Designing an antibody against general secretion pathway protein G

A lysine stands in a short loop rich in proline and glycine on the target, bacterial general secretion pathway protein G. The starting antibody Fv is modelled against this loop and the neighbouring strands and loops. All structures and binding effects here come from computation, and none has been measured.

Target sequence: MAKGDIKAIAAALDMYKLDNFAYPSTQQGLEALVKKPTGNPQPKNWNKDGYLKKLPVDPWGNPYQYLAPGTKGPFDLYSLGADGKEGGSDNDADIGNWDN

Starting design: VH: QVQLVQSGAEVKKPGSSVKVSCKASGGDFSGYRMHWVRQAPGQGLEYLGYILPFLDDTNYNEKFKGRVTITADKSTSTAYMELSSLRSEDTAVYYCARPSDNRLRPGLYYWGQGTMVTVSS VL: DVVMTQSPLSLPVTLGQPASISCRSSQSLVSSVGNTYLYWFQQRPGQSPRRLIYKLSNRDSGVPDRFSGSGSGTDFTLKISRVEAEDVGVYYCMQTIQLPYTFGQGTKLEIK

Co-folded model of the target and the binder:
């Protein structure tokens, strides 16, 4: 379930970049996929229908975490998991996007 | 453990270019952004931009638009920063820096030793 | 660009006494999911910067517990509970909420 959401959000982010020549910033967040964002980088060709109808939440009801530029790869996109807190296992969460 | 080793100090004339290297060891070079930051003598830190070597993806601080080029050679695990049309105010120590391997601890963590670039007539 | 403003720029402190460094941003550093992308670095004389604090209040491994970070969306503080001789250097705040990353002007900590 979380892996499916991450895949869908990542595809929407890639489409956003194709249209606008940049991913949404960390400040703009995943909300940029639903509503045209303000601030930098300003989207030049934001799709009037958006890139997602609404933002999914992870299986535990938490928002997906997003960082662009990412720590590794183009962006970081992940779920906090059942704990709902950052910490525990480093970098290899099976509920995150991976580069490539 | 990641180490970043930069090329040696350079003295340049105004109007010329400089290319500083940053060789990484111990870690995944291509998957992490290499950032460049400079520090004029007695001054604060100023961000130049980055490269993500895997995708050859770059971003430059607009302040340096047209003068800075950041590249990477994956075969040697080396990033480069070239600054053209040098002016005296470009005299600074130039650092490469990258995040740690821990995705939950973003930001700049590993730093090179710095490369002094002096621009004088 | 996000402007980062530090105060004081010079901070003479008596050995063993506390120190407090302020950093203010021109816009919020808080993401829509509640993370605050504010960092503190220490630069000892002749050295590269060393990260002390990431994401507002988290100490990196090996950073002494006398260092602590706190703040709100635009107003941030680095505290040193008891200054030691090895703490001499310049301290910088930095933000990564948007590009370009920006730093405060630095606060030079000296033992008086």
């Amino acid at each position: 379930m979380a892996k499916g959401d991450i895949k869908a959000i990542a595809a929407a982010l890639d489409m956003y970049k194709l249209d606008n020549f940049a991913y949404p910033s960390t400040q703009q967040g995943l909300e940029a996929l639903v509503k045209k964002p303000t601030g930098n980088p300003q989207p030049k060709n934001w799709n009037k229908d958006g890139y997602l109808k609404k933002l999914p939440v992870d299986p535990w009801g938490n928002p997906y975490q997003y960082l662009a530029p990412g720590t590794k790869g183009p962006f970081d996109l992940y779920s906090l998991g059942a704990d709902g807190k950052e910490g525990g296992s480093d970098n290899d969460a099976d509920i995150g996007n991976w580069d490539n | 453990q990641v180490q970043l080793v930069q090329s040696g100090a350079e003295v340049k004339k105004p109007g010329s270019s400089v290319k500083v290297s940053c060789k990484a060891s111990g870690g995944d070079f291509s998957g992490y952004r290499m950032h460049w930051v400079r520090q004029a003598p007695g001054q604060g830190l100023e961000y130049l931009g980055y490269i993500l070597p895997f995708l050859d993806d770059t971003n430059y601080n607009e302040k340096f638009k047209g003068r800075v080029t950041i590249t990477a050679d994956k075969s040697t695990s080396t990033a480069y920063m070239e600054l053209s049309s040098l002016r005296s105010e470009d005299t600074a120590v130039y650092y490469c820096a990258r995040p740690s391997d821990n995705r939950l601890r973003p930001g700049l963590y590993y730093w090179g030793q710095g490369t002094m670039v002096t621009v004088s007539s | 660009d996000v402007v980062m403003t530090q105060s004081p720029l010079s901070l003479p402190v008596t050995l063993g006494q506390p120190a407090s460094i302020s950093c203010r941003s021109s816009q919020s550093l808080v993401s829509s999911v509640g993370n605050t992308y504010l960092y503190w670095f220490q630069q000892r004389p002749g050295q590269s910067p060393r990260r002390l604090i990431y994401k507002l209040s988290n100490r990196d491994s090996g950073v002494p517990d006398r260092f602590s970070g706190s703040g709100s969306g635009t107003d941030f503080t680095l505290k040193i509970s008891r200054v030691e001789a090895e703490d001499v250097g310049v301290y910088y705040c930095m933000q990564t909420i948007q590009l370009p990353y920006t730093f405060g002007q630095g606060t030079k900590l000296e033992i008086k």

HC and LC mark the antibody's heavy and light chains, and residues without a chain label belong to the target. Numbering is sequential along each chain. Each step mutates the reference, the best design so far, and is compared with it.

1. Problem: How would binding shift with HC Phe54→Trp/HC Leu104→Tyr? Solution: It is predicted to strengthen, and this variant becomes the reference. HC Phe54 has no stable contact, whereas the larger tryptophan rests on Gly73 and Pro74. HC Tyr104 keeps leucine's contacts with Tyr78 and Gly87, reaches Glu86 and hydrogen-bonds to Asp94. HC Tyr50 leaves Pro69. Either mutation could supply the gain.

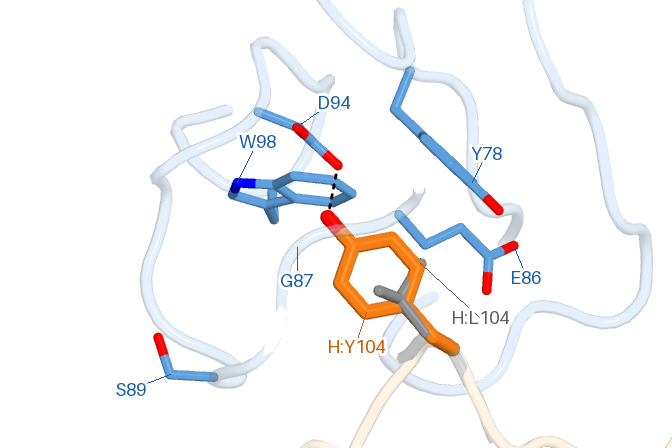
HC Leu104→Tyr near Tyr78, Glu86 and Asp94, with the old side chain gray, the new one orange and target residues blue. Here and below, any dashes link polar atoms that lie close in one sampled model; the text counts only contacts that most of the models share.

2. Problem: Does LC Gln98→Ser reduce affinity? Solution: No, predicted affinity seems steady, and the reference stays. Glutamine only grazes Gln27 and Asn40, and serine still brushes Gln27, so shortening this peripheral side chain probably sacrifices little.

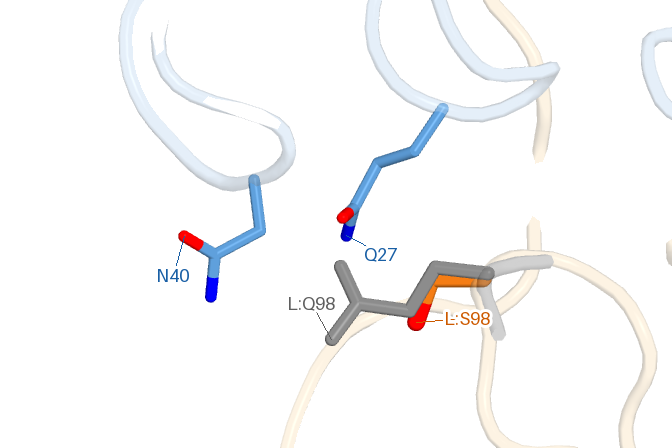
LC Gln98→Ser beside Gln27 and Asn40.

3. Problem: Is the LC Val33→Ile/LC Ile97→Leu variant a poorer binder than the reference? Solution: No, it is modelled as roughly equivalent and is not adopted. Both aliphatic replacements preserve the packing, LC Ile33 against Pro63 and Gln65, and LC Leu97 against Thr26 and Gln27. The backbone hydrogen bond to Gln27 disappears, as do heavy-chain bonds to Gly70 and Thr71, with no evident net cost.

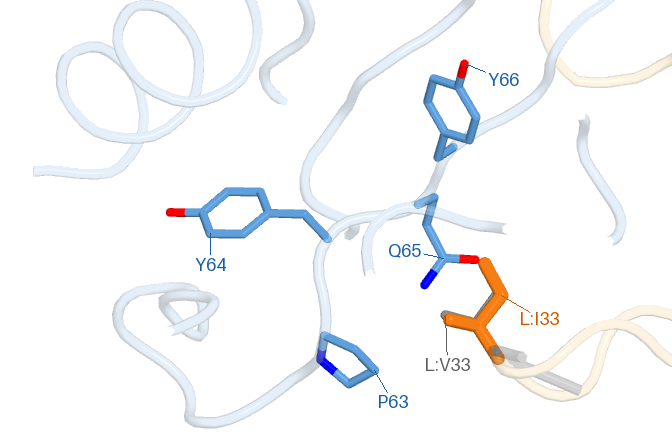
LC Val33→Ile beside Pro63 and Gln65.

4. Problem: Is the effect of HC Tyr104→Gly/LC Val33→Phe on affinity positive, negative or null? Solution: Negative in the prediction, so the reference stands. Glycine forms backbone hydrogen bonds to Thr71 and Asp76 but surrenders tyrosine's contacts with Tyr78, Glu86, Gly87 and Asp94. LC Phe33 keeps Pro63 and loses Gln65. Lost packing at either site may be responsible.

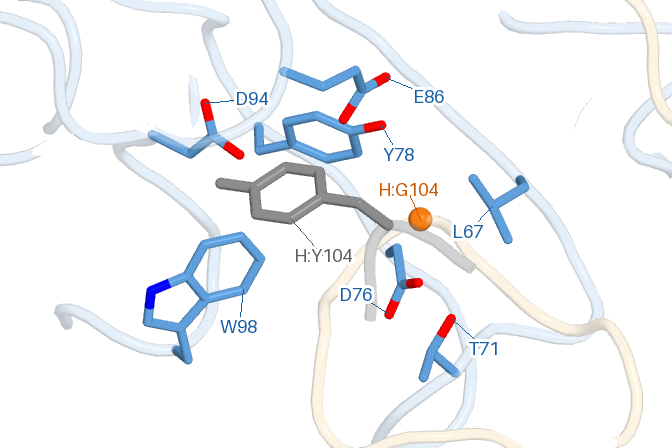
HC Tyr104→Gly with Thr71, Asp76, Tyr78 and Asp94.

5. Problem: What consequence does HC Asn102→Asp/HC Arg103→Tyr have for binding? Solution: Computed binding weakens, and the pair is dropped. HC Asp102 loses asparagine's faint touch on Thr71. HC Tyr103 lies against Lys72, Asp76 and Trp98, removing a positive charge close to Lys72, but lacks arginine's packing and backbone bond with Thr71. That loss, or a more negative loop facing an acidic surface, may outweigh the relief.

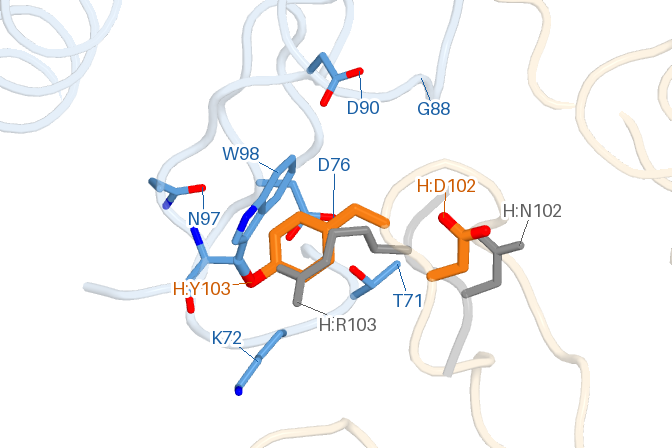
HC Asn102→Asp/HC Arg103→Tyr with Thr71, Lys72, Asp76 and Trp98.

6. Problem: How would binding shift if the antibody took on HC Tyr32→Leu/HC Tyr104→Arg? Solution: It is expected to weaken, leaving the reference in place. HC Leu32 retains the contacts with Thr71 and Lys72. HC Arg104 makes a salt bridge with Asp94 and bonds to the backbone of Leu80 and Lys85, but abandons Tyr78, Glu86 and Gly87. The new polar contacts may not repay that packing, though losing the HC Tyr32 ring could also matter.

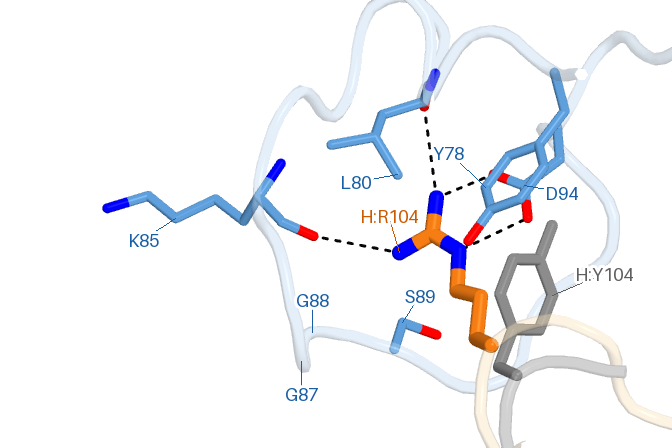
HC Tyr104→Arg with Tyr78, Leu80, Lys85 and Asp94.

7. Problem: Does HC Tyr32→Arg/LC Ile97→Phe reduce affinity? Solution: Yes, predicted affinity falls sharply, and neither mutation is kept. In the reference, HC Tyr32 lies against Thr71 and Lys72, and LC Ile97 against Thr26 and Gln27. The variant cannot be placed reliably on the target, so repulsion from Lys72 and crowding by phenylalanine remain conjectures.

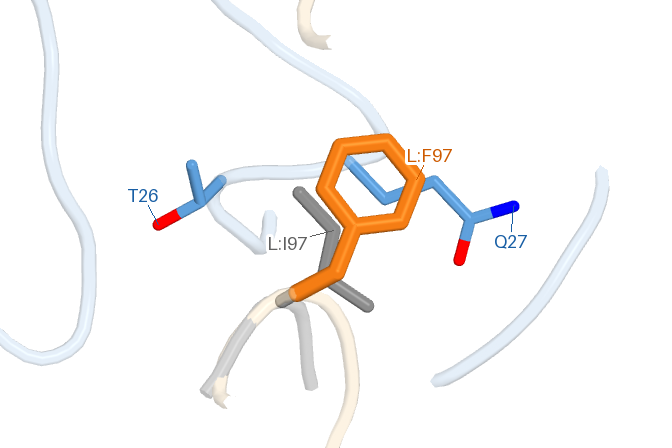
LC Ile97→Phe with Thr26 and Gln27.

8. Problem: Is the LC Val33→Trp/LC Ile97→His variant a poorer binder than the reference? Solution: Yes, it is predicted to be poorer and is set aside. Tryptophan keeps Gln65 but loses Pro63, while histidine keeps its hold on Gln27 but loses Thr26. A new salt bridge from HC Asp57 to Lys17 does not rescue the pair. Rings may fit one or both positions less well than branched aliphatic groups.

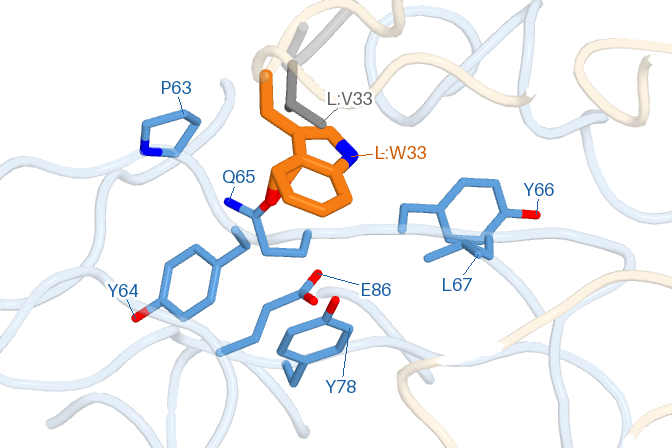
LC Val33→Trp with Pro63 and Gln65.

9. Problem: Is the effect of HC Arg33→Asn on affinity positive, negative or null? Solution: The computed effect is positive, giving a new reference. Arginine leans on Pro69 and hydrogen-bonds to the backbone of Gly70, Gly73 and Pro74. Asparagine keeps the bonds to the glycines and adds a backbone-to-backbone bond with Thr71. A short, neutral amide apparently suits this lysine-bearing loop better, even though HC Trp54 loses its packing and HC Arg103 its bond to Thr71.

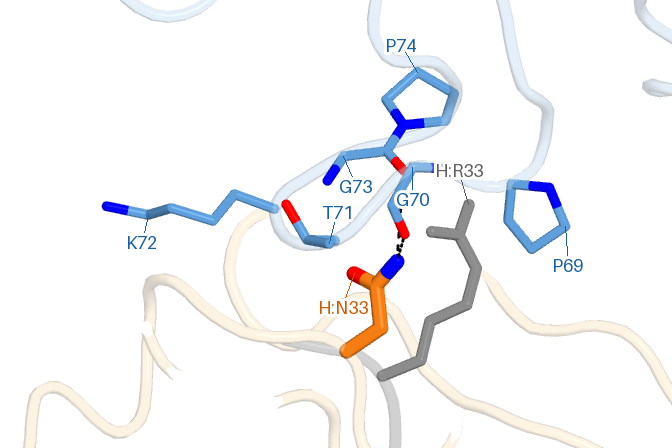
HC Arg33→Asn beside the loop from Pro69 to Pro74.

10. Problem: What consequence does HC Tyr32→His have for binding? Solution: Essentially none is predicted, so the reference keeps tyrosine. Either ring rests against Lys72, which suggests that the smaller one can do the same job.

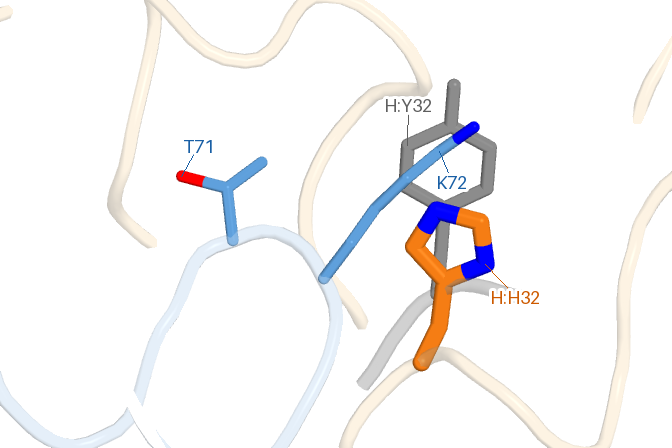
HC Tyr32→His beside Thr71 and Lys72.

11. Problem: How would binding shift with HC Leu52→Ile/LC Tyr101→Trp? Solution: It is expected to strengthen, and both mutations enter the reference. HC Ile52 covers Gly73 and Pro74 as leucine does, while LC Trp101 settles onto Pro69, which tyrosine only skims. HC Asn33 gains packing against Thr71 and Lys72, and HC Trp54 bonds to the Lys72 backbone. The salt bridge from HC Asp28 to Lys72 and the bond from HC Tyr104 to Asp94 are lost. A snugger fit around the loop may explain the gain, but neither mutation is tested alone.

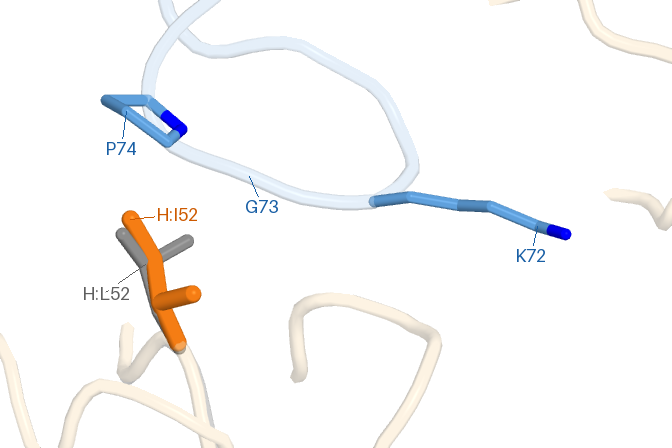
HC Leu52→Ile beside Lys72, Gly73 and Pro74.

12. Problem: Does HC Pro99→Leu/HC Tyr104→Leu reduce affinity? Solution: No, modelled affinity holds about level, and the reference is unchanged. HC Leu99 meets Thr71 as proline does. HC Leu104 gives up Glu86 and Gly87 but stays on Tyr78, perhaps the more important partner.

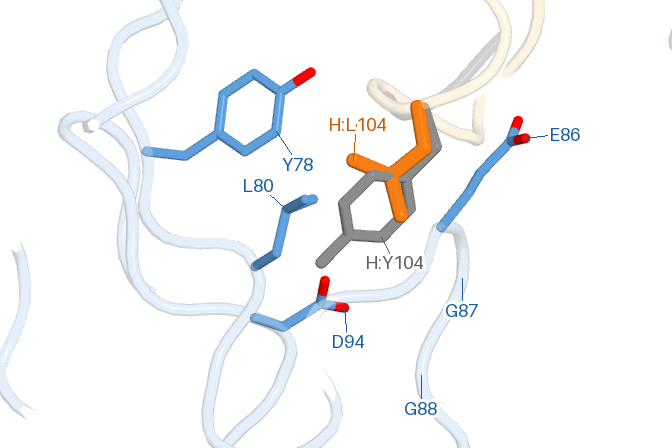
HC Tyr104→Leu with Tyr78, Glu86 and Gly87.

13. Problem: Is the HC Asn33→Lys/LC Ile97→Leu variant a poorer binder than the reference? Solution: Yes, it is predicted to be far poorer and is discarded. Lysine reaches Pro69 and still bonds to Gly73, but loses the bonds to Gly70 and Thr71 and the packing from Thr71 to Gly73. It also brings positive charge toward Lys72. LC Leu97 again loses the backbone bond to Gln27. Since that mutation is tolerated in step 3, lysine is the likelier cause.

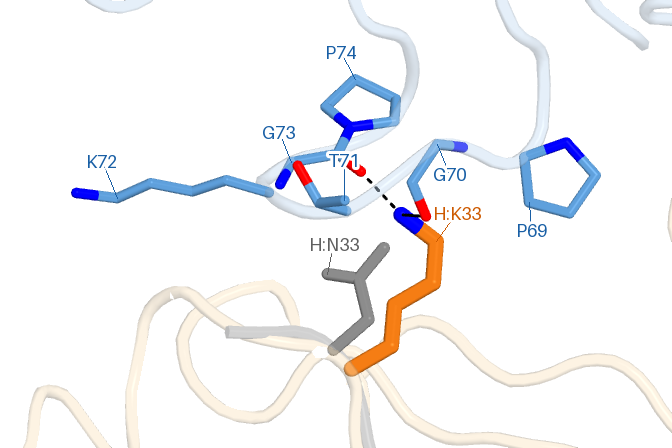
HC Asn33→Lys beside the loop from Pro69 to Pro74.

14. Problem: Is the effect of HC Tyr104→Leu/LC Tyr37→Phe on affinity positive, negative or null? Solution: About null as computed, so the reference remains. Leucine trades Glu86 and Gly87 for Asp94 while retaining Tyr78. LC Phe37 keeps Thr26 and adds Leu67, suggesting that the hydroxyl of LC Tyr37 is dispensable.

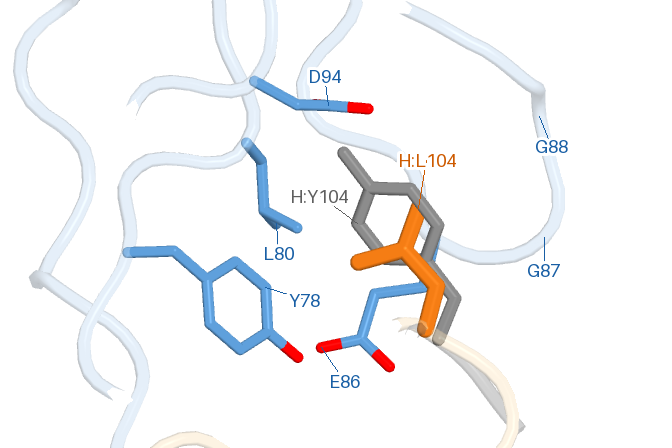
HC Tyr104→Leu with Tyr78, Glu86 and Asp94.

15. Problem: What consequence does HC Tyr104→Thr have for binding? Solution: Predicted binding is about the same, and tyrosine stays. Threonine loses Gly87 but still contacts Tyr78 and Glu86, so a small branched side chain seems sufficient here.

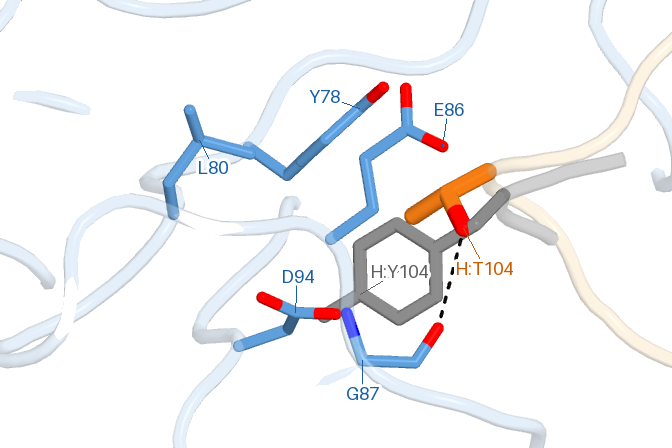
HC Tyr104→Thr with Tyr78, Glu86 and Gly87.

The best design overall comes from step 11 and carries HC Arg33→Asn/HC Leu52→Ile/HC Phe54→Trp/HC Leu104→Tyr/LC Tyr101→Trp. It is predicted to bind far better than the start, and its interface is modelled with confidence.

Final design: VH: QVQLVQSGAEVKKPGSSVKVSCKASGGDFSGYNMHWVRQAPGQGLEYLGYIIPWLDDTNYNEKFKGRVTITADKSTSTAYMELSSLRSEDTAVYYCARPSDNRYRPGLYYWGQGTMVTVSS VL: DVVMTQSPLSLPVTLGQPASISCRSSQSLVSSVGNTYLYWFQQRPGQSPRRLIYKLSNRDSGVPDRFSGSGSGTDFTLKISRVEAEDVGVYYCMQTIQLPWTFGQGTKLEIK

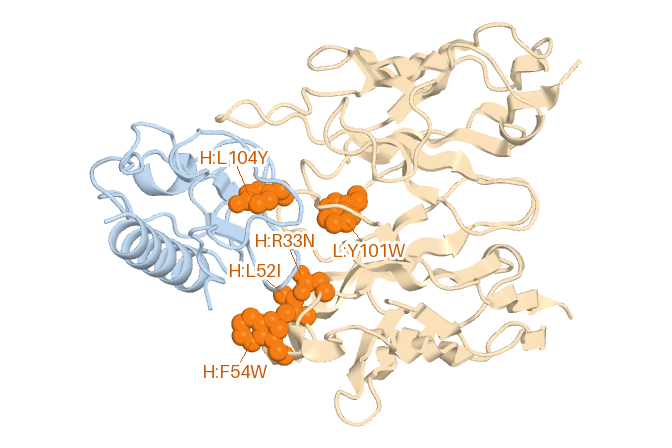
The whole final complex, with the target pale blue, the antibody pale orange and side chains that differ from the start as orange spheres.

The predictions favor a close fit around the target loop from Pro69 to Pro74. The clearest preference is for a short, neutral hydrogen-bonding side chain, HC Asn33, against the loop's backbone. Hydrophobic groups surround it: HC Ile52 and HC Trp54 at Gly73, and HC Tyr50, LC Leu99 and LC Trp101 at Pro69. Either tyrosine or histidine serves at HC position 32, against Lys72.

Beyond the loop, the predictions favor a side chain at HC position 104 that reaches Tyr78, whether tyrosine, leucine or threonine, and branched aliphatic residues at LC positions 33 and 97, facing Pro63 and Thr26 respectively. They disfavor long, positive side chains at HC position 33. On the weaker evidence of paired mutations, they also argue against glycine or arginine at HC position 104, leucine or arginine at HC position 32, rings at LC positions 33 and 97, and HC Asp102 combined with HC Tyr103.